User: The target is the guanylate kinase-like domain of human MAGUK p55 subfamily member 2.

Target sequence: RKTLVLIGAQGVGRRSLKNKLIMWDPDRYGTTVPYTSRRPKDSEREGQGYSFVSRGEMEADVRAGRYLEHGEYEGNLYGTRIDSIRGVVAAGKVCVLDVNPQAVKVLRTAEFVPYVVFIEAPDFETLRAMNRAALESGISTKQLTEADLRRTVEESSRIQRGYGHYFDLCLVNSNLERTFRELQTAME

Starting minibinder: MPSYYDDGLSPEEERRLFLEDLGIAIEGVRNNGVSQKTVINFLKRNYPDEYVEEAKETLKALFD

The two are predicted to dock like this:
């Protein structure tokens, strides 16, 4: 498979799993640098965090279908270009993507051959216990509300119902290290 | 929040993510034979220069 697609609700650990894969085997796994119409800060360089383009150029490329996905935040555009994925694949690496489920439809081609992994939220009580443990150990300083946790569980269920027919593997993340080992095993 | 909105992170949240990613990078060097240059390039793609210099100092202290 040429791409590894991590799908899941916000907060289920997709970013951490992506970074763990890359640091496990950086010769085999890579990822894309997103694009933005935001002006670079003085501390930023092209390709560090973002590739920077004008809003007008980005809007034209979005209309031309050159973005896998895109969005807007505080008046600036953000997105993942399809050519960035091609660059990673051309370098002989599996491109790891933590994207919205809608992007799977675009990736399902002979060019990208996606392996789609759904990271499922655990039940509410398990998620609450995980959040409490993270706060107590100092891993997180952000206290998530019960509404936040219920939204994650609900979003996870919605994604599974709407997109479950695309998934090659489903992993319930009730423990990040165990989930990562399961993902590693699947990639062998 | 979608990955596009990482710009909306508070300085405190950015610091937490950096420390998490630095921990992942340290595991890469210690357990997986990843070079210090490779992990620094990984961190450069995600963090400003101040964090990258902190990571270099940390890696040097741990492995040099």
């Amino acid at each position: 498979r040429k791409t590894l697609v991590l799908i899941g609700a916000q907060g289920v650990g997709r970013r951490s799993l992506k970074n763990k894969l890359i640091m496990w085997d950086p010769d085999r796994y890579g990822t894309t640098v997103p694009y933005t119409s935001r002006r670079p800060k003085d501390s930023e360089r092209e390709g560090q965090g973002y590739s920077f383009v004008s809003r007008g150029e980005m809007e034209a490329d979005v209309r031309a279908g050159r973005y896998l996905e895109h969005g807007e935040y505080e008046g600036n555009l953000y997105g993942t270009r399809i050519d960035s994925i091609r660059g990673v694949v051309a370098a002989g690496k599996v491109c790891v993507l933590d994207v919205n489920p809608q992007a799977v439809k675009v990736l399902r081609t002979a060019e990208f051959v996606p392996y789609v992994v759904f990271i499922e939220a655990p039940d509410f009580e398990t998620l609450r216990a995980m959040n409490r443990a993270a706060l107590e150990s100092g891993i997180s300083t952000k206290q998530l509300t019960e509404a936040d946790l219920r939204r994650t569980v609900e979003e996870s269920s919605r994604i599974q119902r709407g997109y479950g027919h695309y998934f090659d593997l489903c992993l319930v993340n009730s423990n990040l290290e165990r989930t990562f080992r399961e993902l590693q095993t699947a990639m062998e | 929040m979608p990955s596009y909105y990482d710009d909306g992170l508070s300085p405190e949240e950015e610091r937490r993510l950096f420390l998490e990613d630095l921990g992942i990078a340290i595991e890469g060097v210690r357990n997986n034979g990843v070079s210090q240059k490779t992990v620094i390039n990984f961190l450069k793609r995600n963090y400003p220069d101040e964090y990258v210099e902190e990571a270099k100092e940390t890696l040097k202290a741990l492995f040099d």

Advisor: All structures and binding outcomes here are predictions about the interface, untested by experiment.

User: Binder Leu17 rests against target Arg15, and binder Ala25 grazes target Met23. What about leucine 17 to aspartate with alanine 25 to tyrosine?

Advisor: Predicted binding is much weaker than for the starting design, which remains the reference. Asp17 forms a salt bridge with Arg15 and Tyr25 lies against Met23, but the binder shifts and its Tyr4 and Tyr5 lose contacts. Either mutation could be responsible.

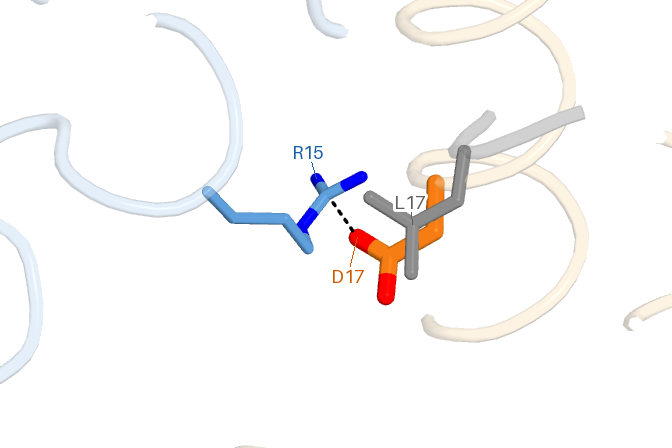
Leucine 17 to aspartate beside target Arg15, with the old side chain gray, the new one orange and target residues blue. Each close-up shows one of several predicted models, with close polar atoms joined by dashes; the text goes by what most predictions agree on, which may be fewer bonds.

User: Binder Gly8 hardly reaches target Tyr73. What does glycine 8 to methionine do?

Advisor: Computed binding is about the same. Met8 leans on Tyr73, while the binder moves and its Tyr5 leaves that ring, so the gains and losses may cancel.

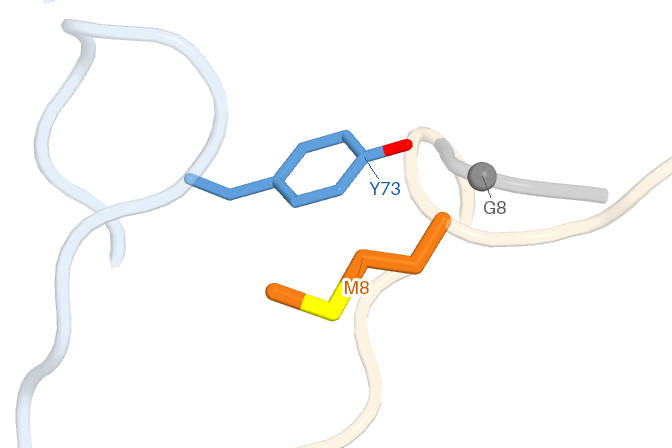
Glycine 8 to methionine beside target Tyr73.

User: And arginine 16 to leucine? The arginine lies along target Ile139 and Ser140.

Advisor: This mutant underperforms badly in silico and cannot be placed reliably on the target. That loop may need a long partner with a polar tip.

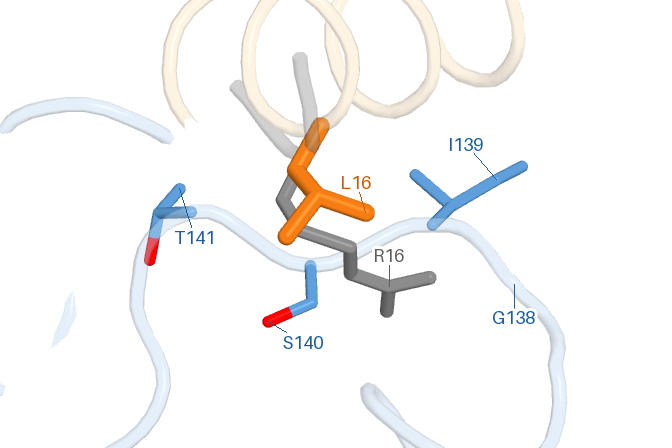
Arginine 16 to leucine near target Ile139 and Ser140.

User: Binder Asp21 pairs with target Arg15 and hydrogen-bonds to target Asn19, while binder Arg45 bonds backbone to backbone with target Gly49. What about aspartate 21 to glutamine plus arginine 45 to threonine?

Advisor: The pair is expected to hurt greatly, and no dependable bound structure emerges. Removing the charge facing Arg15 is a plausible cause, though the mutations are not separated.

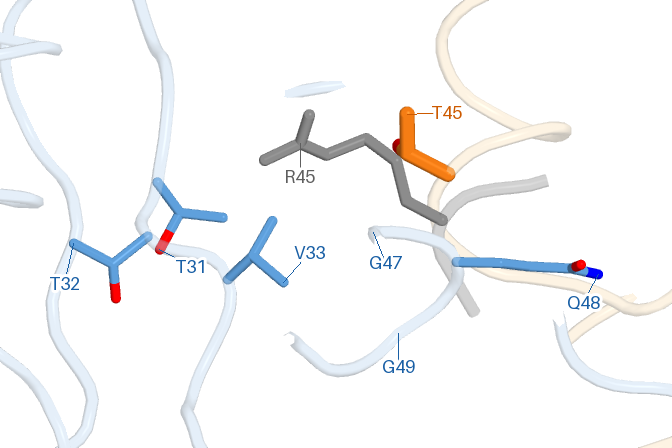
Arginine 45 to threonine near target Gln48 and Gly49.

User: Binder Tyr4 hydrogen-bonds to target Glu69 and touches its His70, Tyr78 and Gly79; binder Asp6 skims target Tyr50. How do tyrosine 4 to glutamate and aspartate 6 to lysine fare?

Advisor: Predicted binding is stronger, and this mutant becomes the reference. Glu4 forms a salt bridge with target Lys18, Lys6 makes a backbone hydrogen bond with Tyr50, and binder Tyr5 moves to target Pro34 and Thr80. The loop probably fits better overall, but neither mutation earns the credit alone.

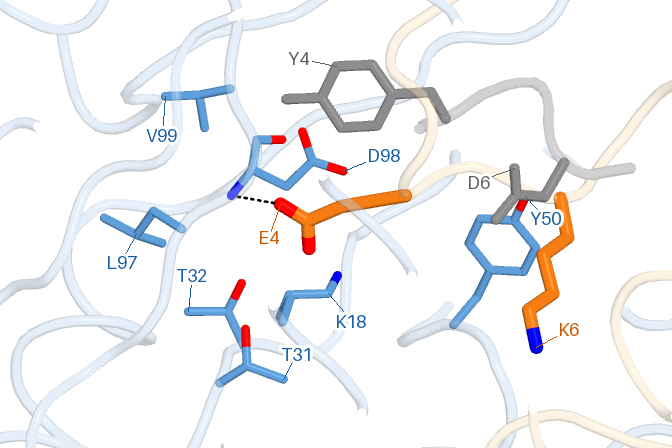
Tyrosine 4 to glutamate and aspartate 6 to lysine near target Lys18 and Tyr50, with the old binder overlaid on the new pose.

User: Binder Lys44 now only brushes target Gln48. What about lysine 44 to glutamine?

Advisor: Computed binding holds steady. Gln44 makes a backbone hydrogen bond with Gln48, which probably depends little on the side chain.

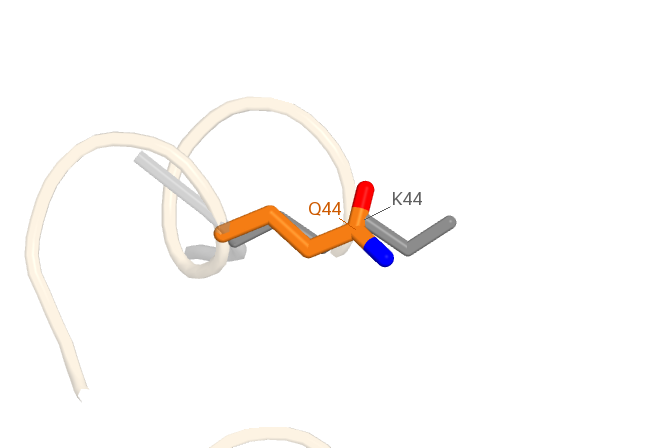
Lysine 44 to glutamine, with no target residue near enough to draw.

User: What about lysine 6 to tryptophan, where the backbone bond with target Tyr50 sits?

Advisor: Computed binding goes down sharply. Trp6 settles against target Pro34, Tyr78 and Gly79, while binder Tyr5 leaves the first two and binder Glu4 loses its salt bridge. The bulky ring seems to crowd out its neighbors.

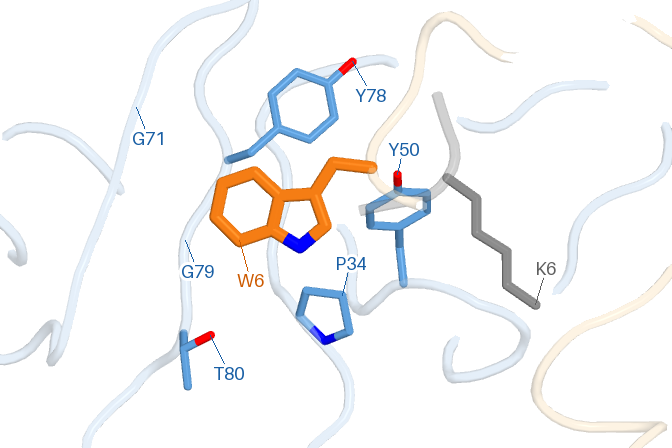
Lysine 6 to tryptophan among target Pro34, Tyr50 and Tyr78.

User: Phe42, in the binder's second helix, contacts target Asn19, Ile22 and Met23. How does phenylalanine 42 to methionine do?

Advisor: It is predicted to diminish binding. Met42 keeps Ile22 and Met23 but trades Asn19 for target Pro26, and binder Val39 leaves Met23. A flexible chain may brace this patch less well.

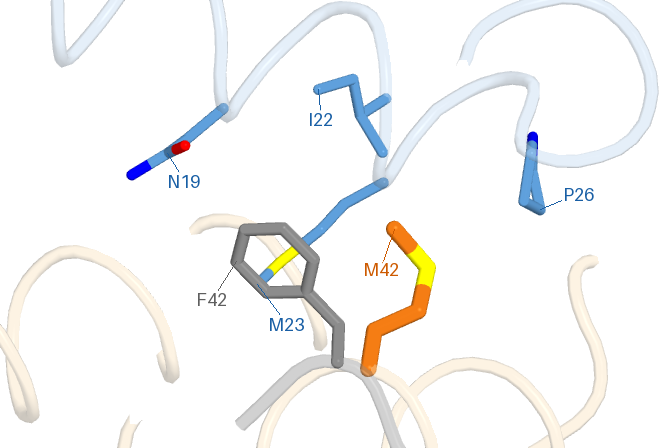
Phenylalanine 42 to methionine against target Asn19, Ile22, Met23 and Pro26.

User: And arginine 45 to lysine, at the binder's backbone bond with target Gly49?

Advisor: Predicted binding is essentially unchanged. Lysine preserves both the bond and the positive charge, which likely explains the tolerance.

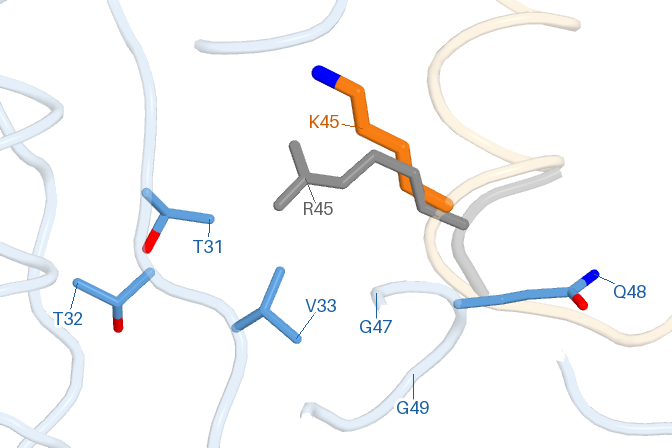
Arginine 45 to lysine near target Gln48 and Gly49.

User: Binder Asp7 contacts the target's Arg38, Tyr50, Tyr73 and Tyr78, with a salt bridge and hydrogen bonds; binder Glu13 grazes target Lys142. What about aspartate 7 to valine with glutamate 13 to glutamine?

Advisor: The mutant roughly ties the reference in silico. Val7 retains only Tyr73 and Tyr78, and Gln13 has no lasting partner. New contacts from binder Met1 and Pro2 may offset the lost polar bonds.

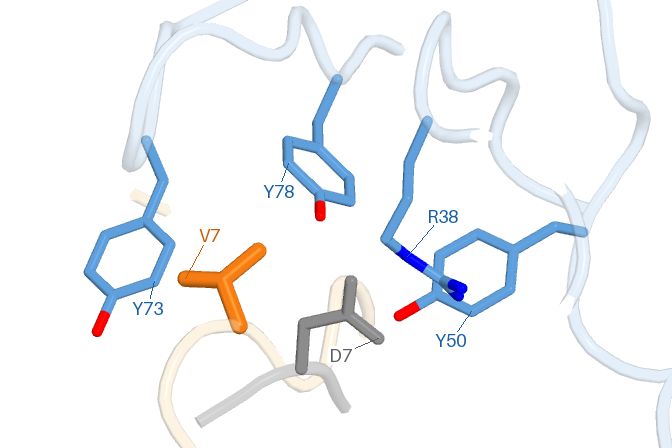
Aspartate 7 to valine among target Arg38, Tyr50, Tyr73 and Tyr78.

User: Binder Glu4 pairs with target Lys18, and binder Gly8 skims target Tyr73. What follows from glutamate 4 to serine and glycine 8 to alanine?

Advisor: Computed binding hardly moves. Ser4 gives up the salt bridge and Ala8 meets Tyr73, so the bridge may be dispensable or compensated.

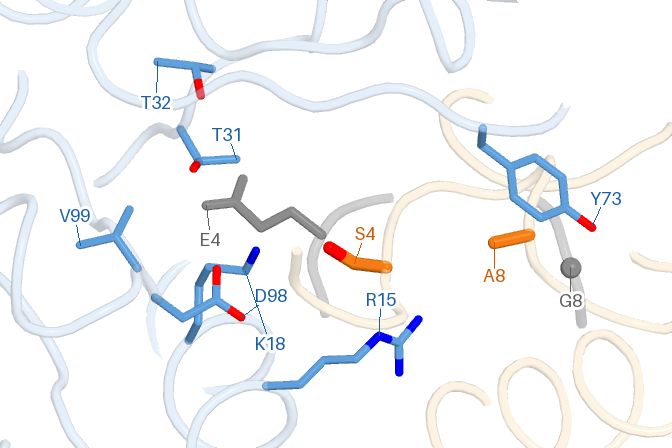
Glutamate 4 to serine and glycine 8 to alanine near target Lys18 and Tyr73.

User: Asn32, in a loop between binder helices, touches target Trp24. What about asparagine 32 to alanine?

Advisor: Predicted binding is far weaker. Ala32 makes no stable contact, and the binder shifts. The previous mutant loses the same Trp24 contact harmlessly, so asparagine may instead matter for the loop's shape.

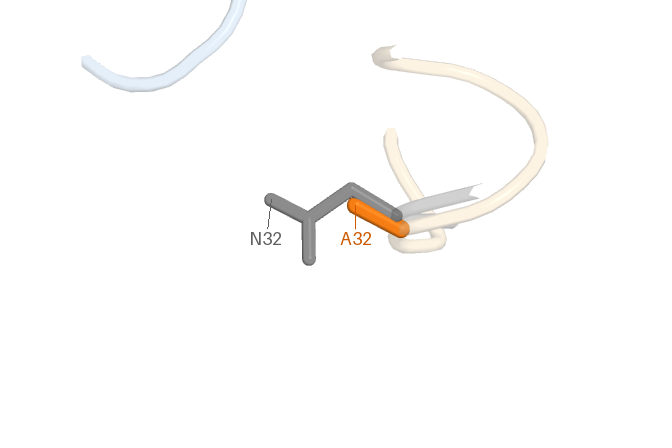
Asparagine 32 to alanine, with the old binder overlaid on the new pose and no target residue near enough to draw.

User: Binder Met1 touches target Tyr73 and Tyr78, and binder Phe42 covers target Asn19, Ile22 and Met23. How about methionine 1 to glutamine with phenylalanine 42 to isoleucine?

Advisor: Together they are expected to make little difference. Gln1 disengages, and Ile42 keeps only Met23 in a shifted pose. The contacts do not explain why these losses are tolerated.

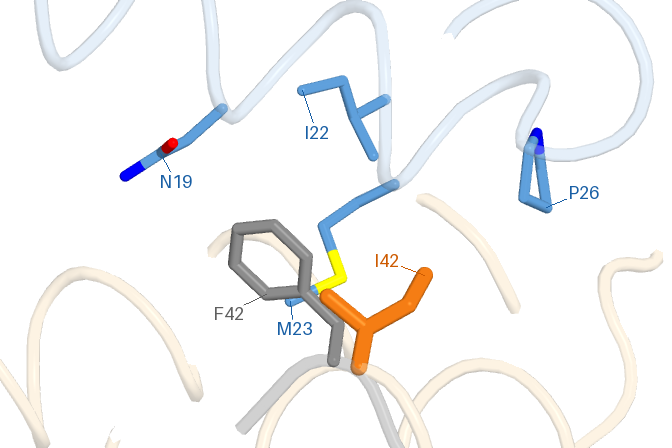
Phenylalanine 42 to isoleucine near target Asn19, Ile22 and Met23.

User: What about glycine 8 to phenylalanine, given glycine's faint contact with target Tyr73?

Advisor: Computed binding goes up, making this the reference. Phe8 sits against both target Tyr73 and Tyr78, and binder Ile24 and Glu27 reach target Trp24. The aromatic ring probably helps by engaging both tyrosines, whereas methionine and alanine reach only Tyr73.

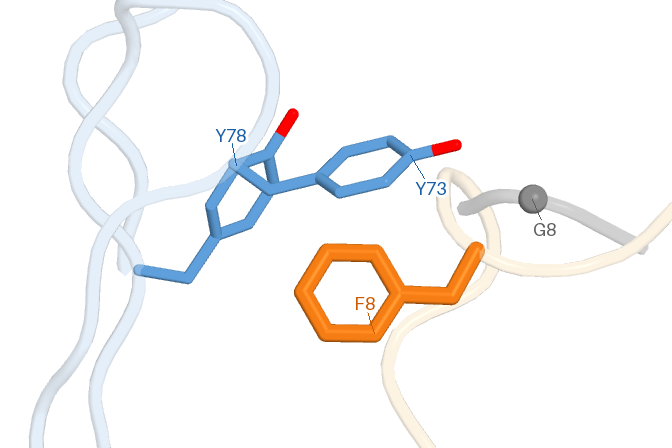
Glycine 8 to phenylalanine beside target Tyr73 and Tyr78.

User: Gly28, in the binder's first helix, just brushes target Trp24. What does glycine 28 to leucine do?

Advisor: It outperforms the reference in silico and is carried forward. Leu28 nestles against target Lys20, Met23 and Trp24. The binder shifts, its Lys6 and Asp49 forming salt bridges with target Glu69 and Arg45, respectively, as Glu4 leaves target Lys18. Leucine likely covers nonpolar surface that glycine leaves bare, and may steady the helix.

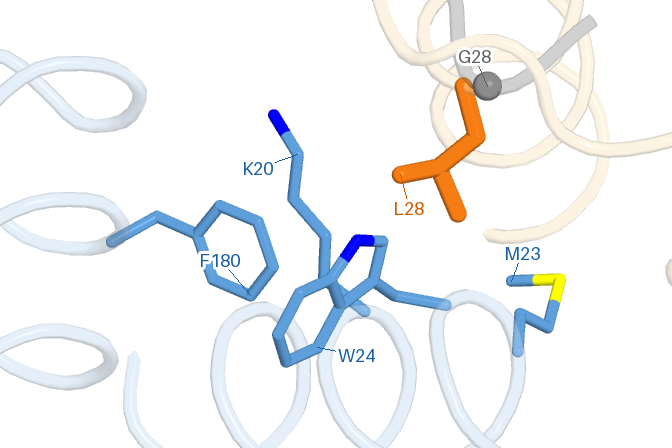
Glycine 28 to leucine near target Lys20, Met23, Trp24 and Phe180.

User: Binder Asn46 lightly touches target Gln48 and Gly49. And asparagine 46 to proline?

Advisor: Predicted binding stays level, although the pose changes. Pro46 only grazes Gln48, suggesting that this position contributes little.

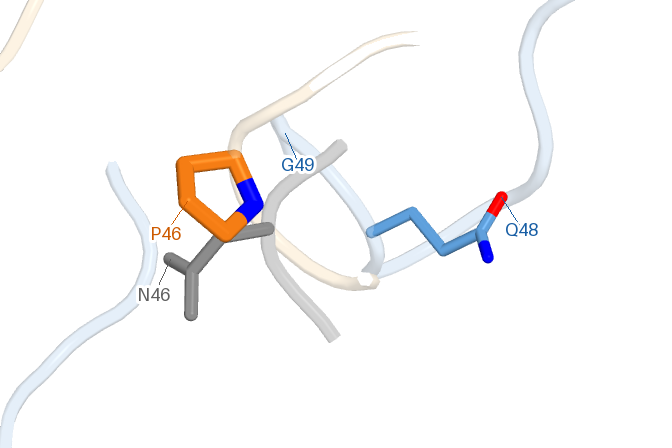
Asparagine 46 to proline near target Gln48 and Gly49.

User: Binder Glu20 touches target Ile139 and hydrogen-bonds to its Ser140; binder Leu28 covers target Lys20, Met23 and Trp24. What about glutamate 20 to glutamine with leucine 28 to valine?

Advisor: Computed binding is comparable, so the reference stands. In a shifted pose, Gln20 hydrogen-bonds to target Arg15 and the Ile139 backbone, while Val28 keeps Lys20 and Met23. A smaller hydrophobic residue may suffice, unless glutamine is compensating.

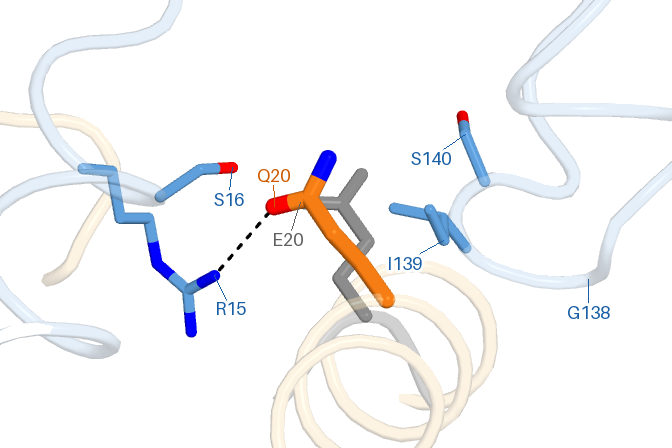
Glutamate 20 to glutamine near target Arg15, Ile139 and Ser140.

User: Which design ranks highest, and what does this target want?

Advisor: The best design is: MPSEYKDFLSPEEERRLFLEDLGIAIELVRNNGVSQKTVINFLKRNYPDEYVEEAKETLKALFD

It carries tyrosine 4 to glutamate, aspartate 6 to lysine, glycine 8 to phenylalanine and glycine 28 to leucine. Its predicted binding is far stronger than the starting design's, with a confidently modelled interface.

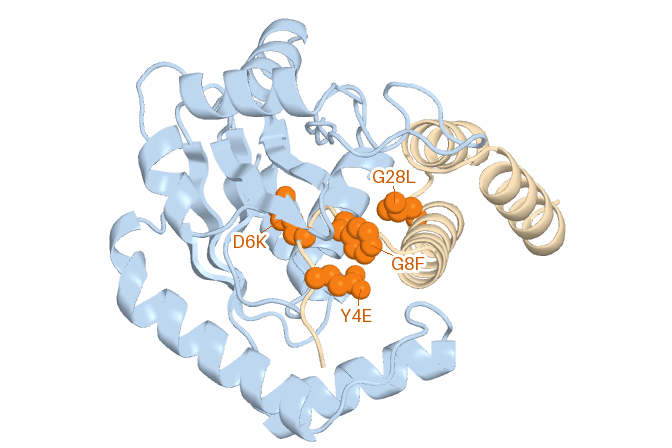
The final complex, with the target pale blue, the binder pale orange and side chains that differ from the start as orange spheres.

The predictions favor an aromatic ring at binder position 8, against target Tyr73 and Tyr78, and a hydrophobic side chain at 28, joining binder Ile24, Val39 and Phe42 around target Met23. They favor Glu4 and Lys6 as a pair, although the Glu4 salt bridge appears optional. They also favor keeping binder Arg16 near the target loop bearing Lys142, Asn32 between the binder's helices, and probably Asp21 opposite target Arg15. Binder positions 44 and 46 look tolerant, and 45 accepts lysine.

They disfavor tryptophan at 6, leucine at 16, alanine at 32 and methionine at 42, along with Asp17 combined with Tyr25, and Gln21 combined with Thr45. Added contacts alone do not ensure stronger predicted binding, since they can displace existing ones.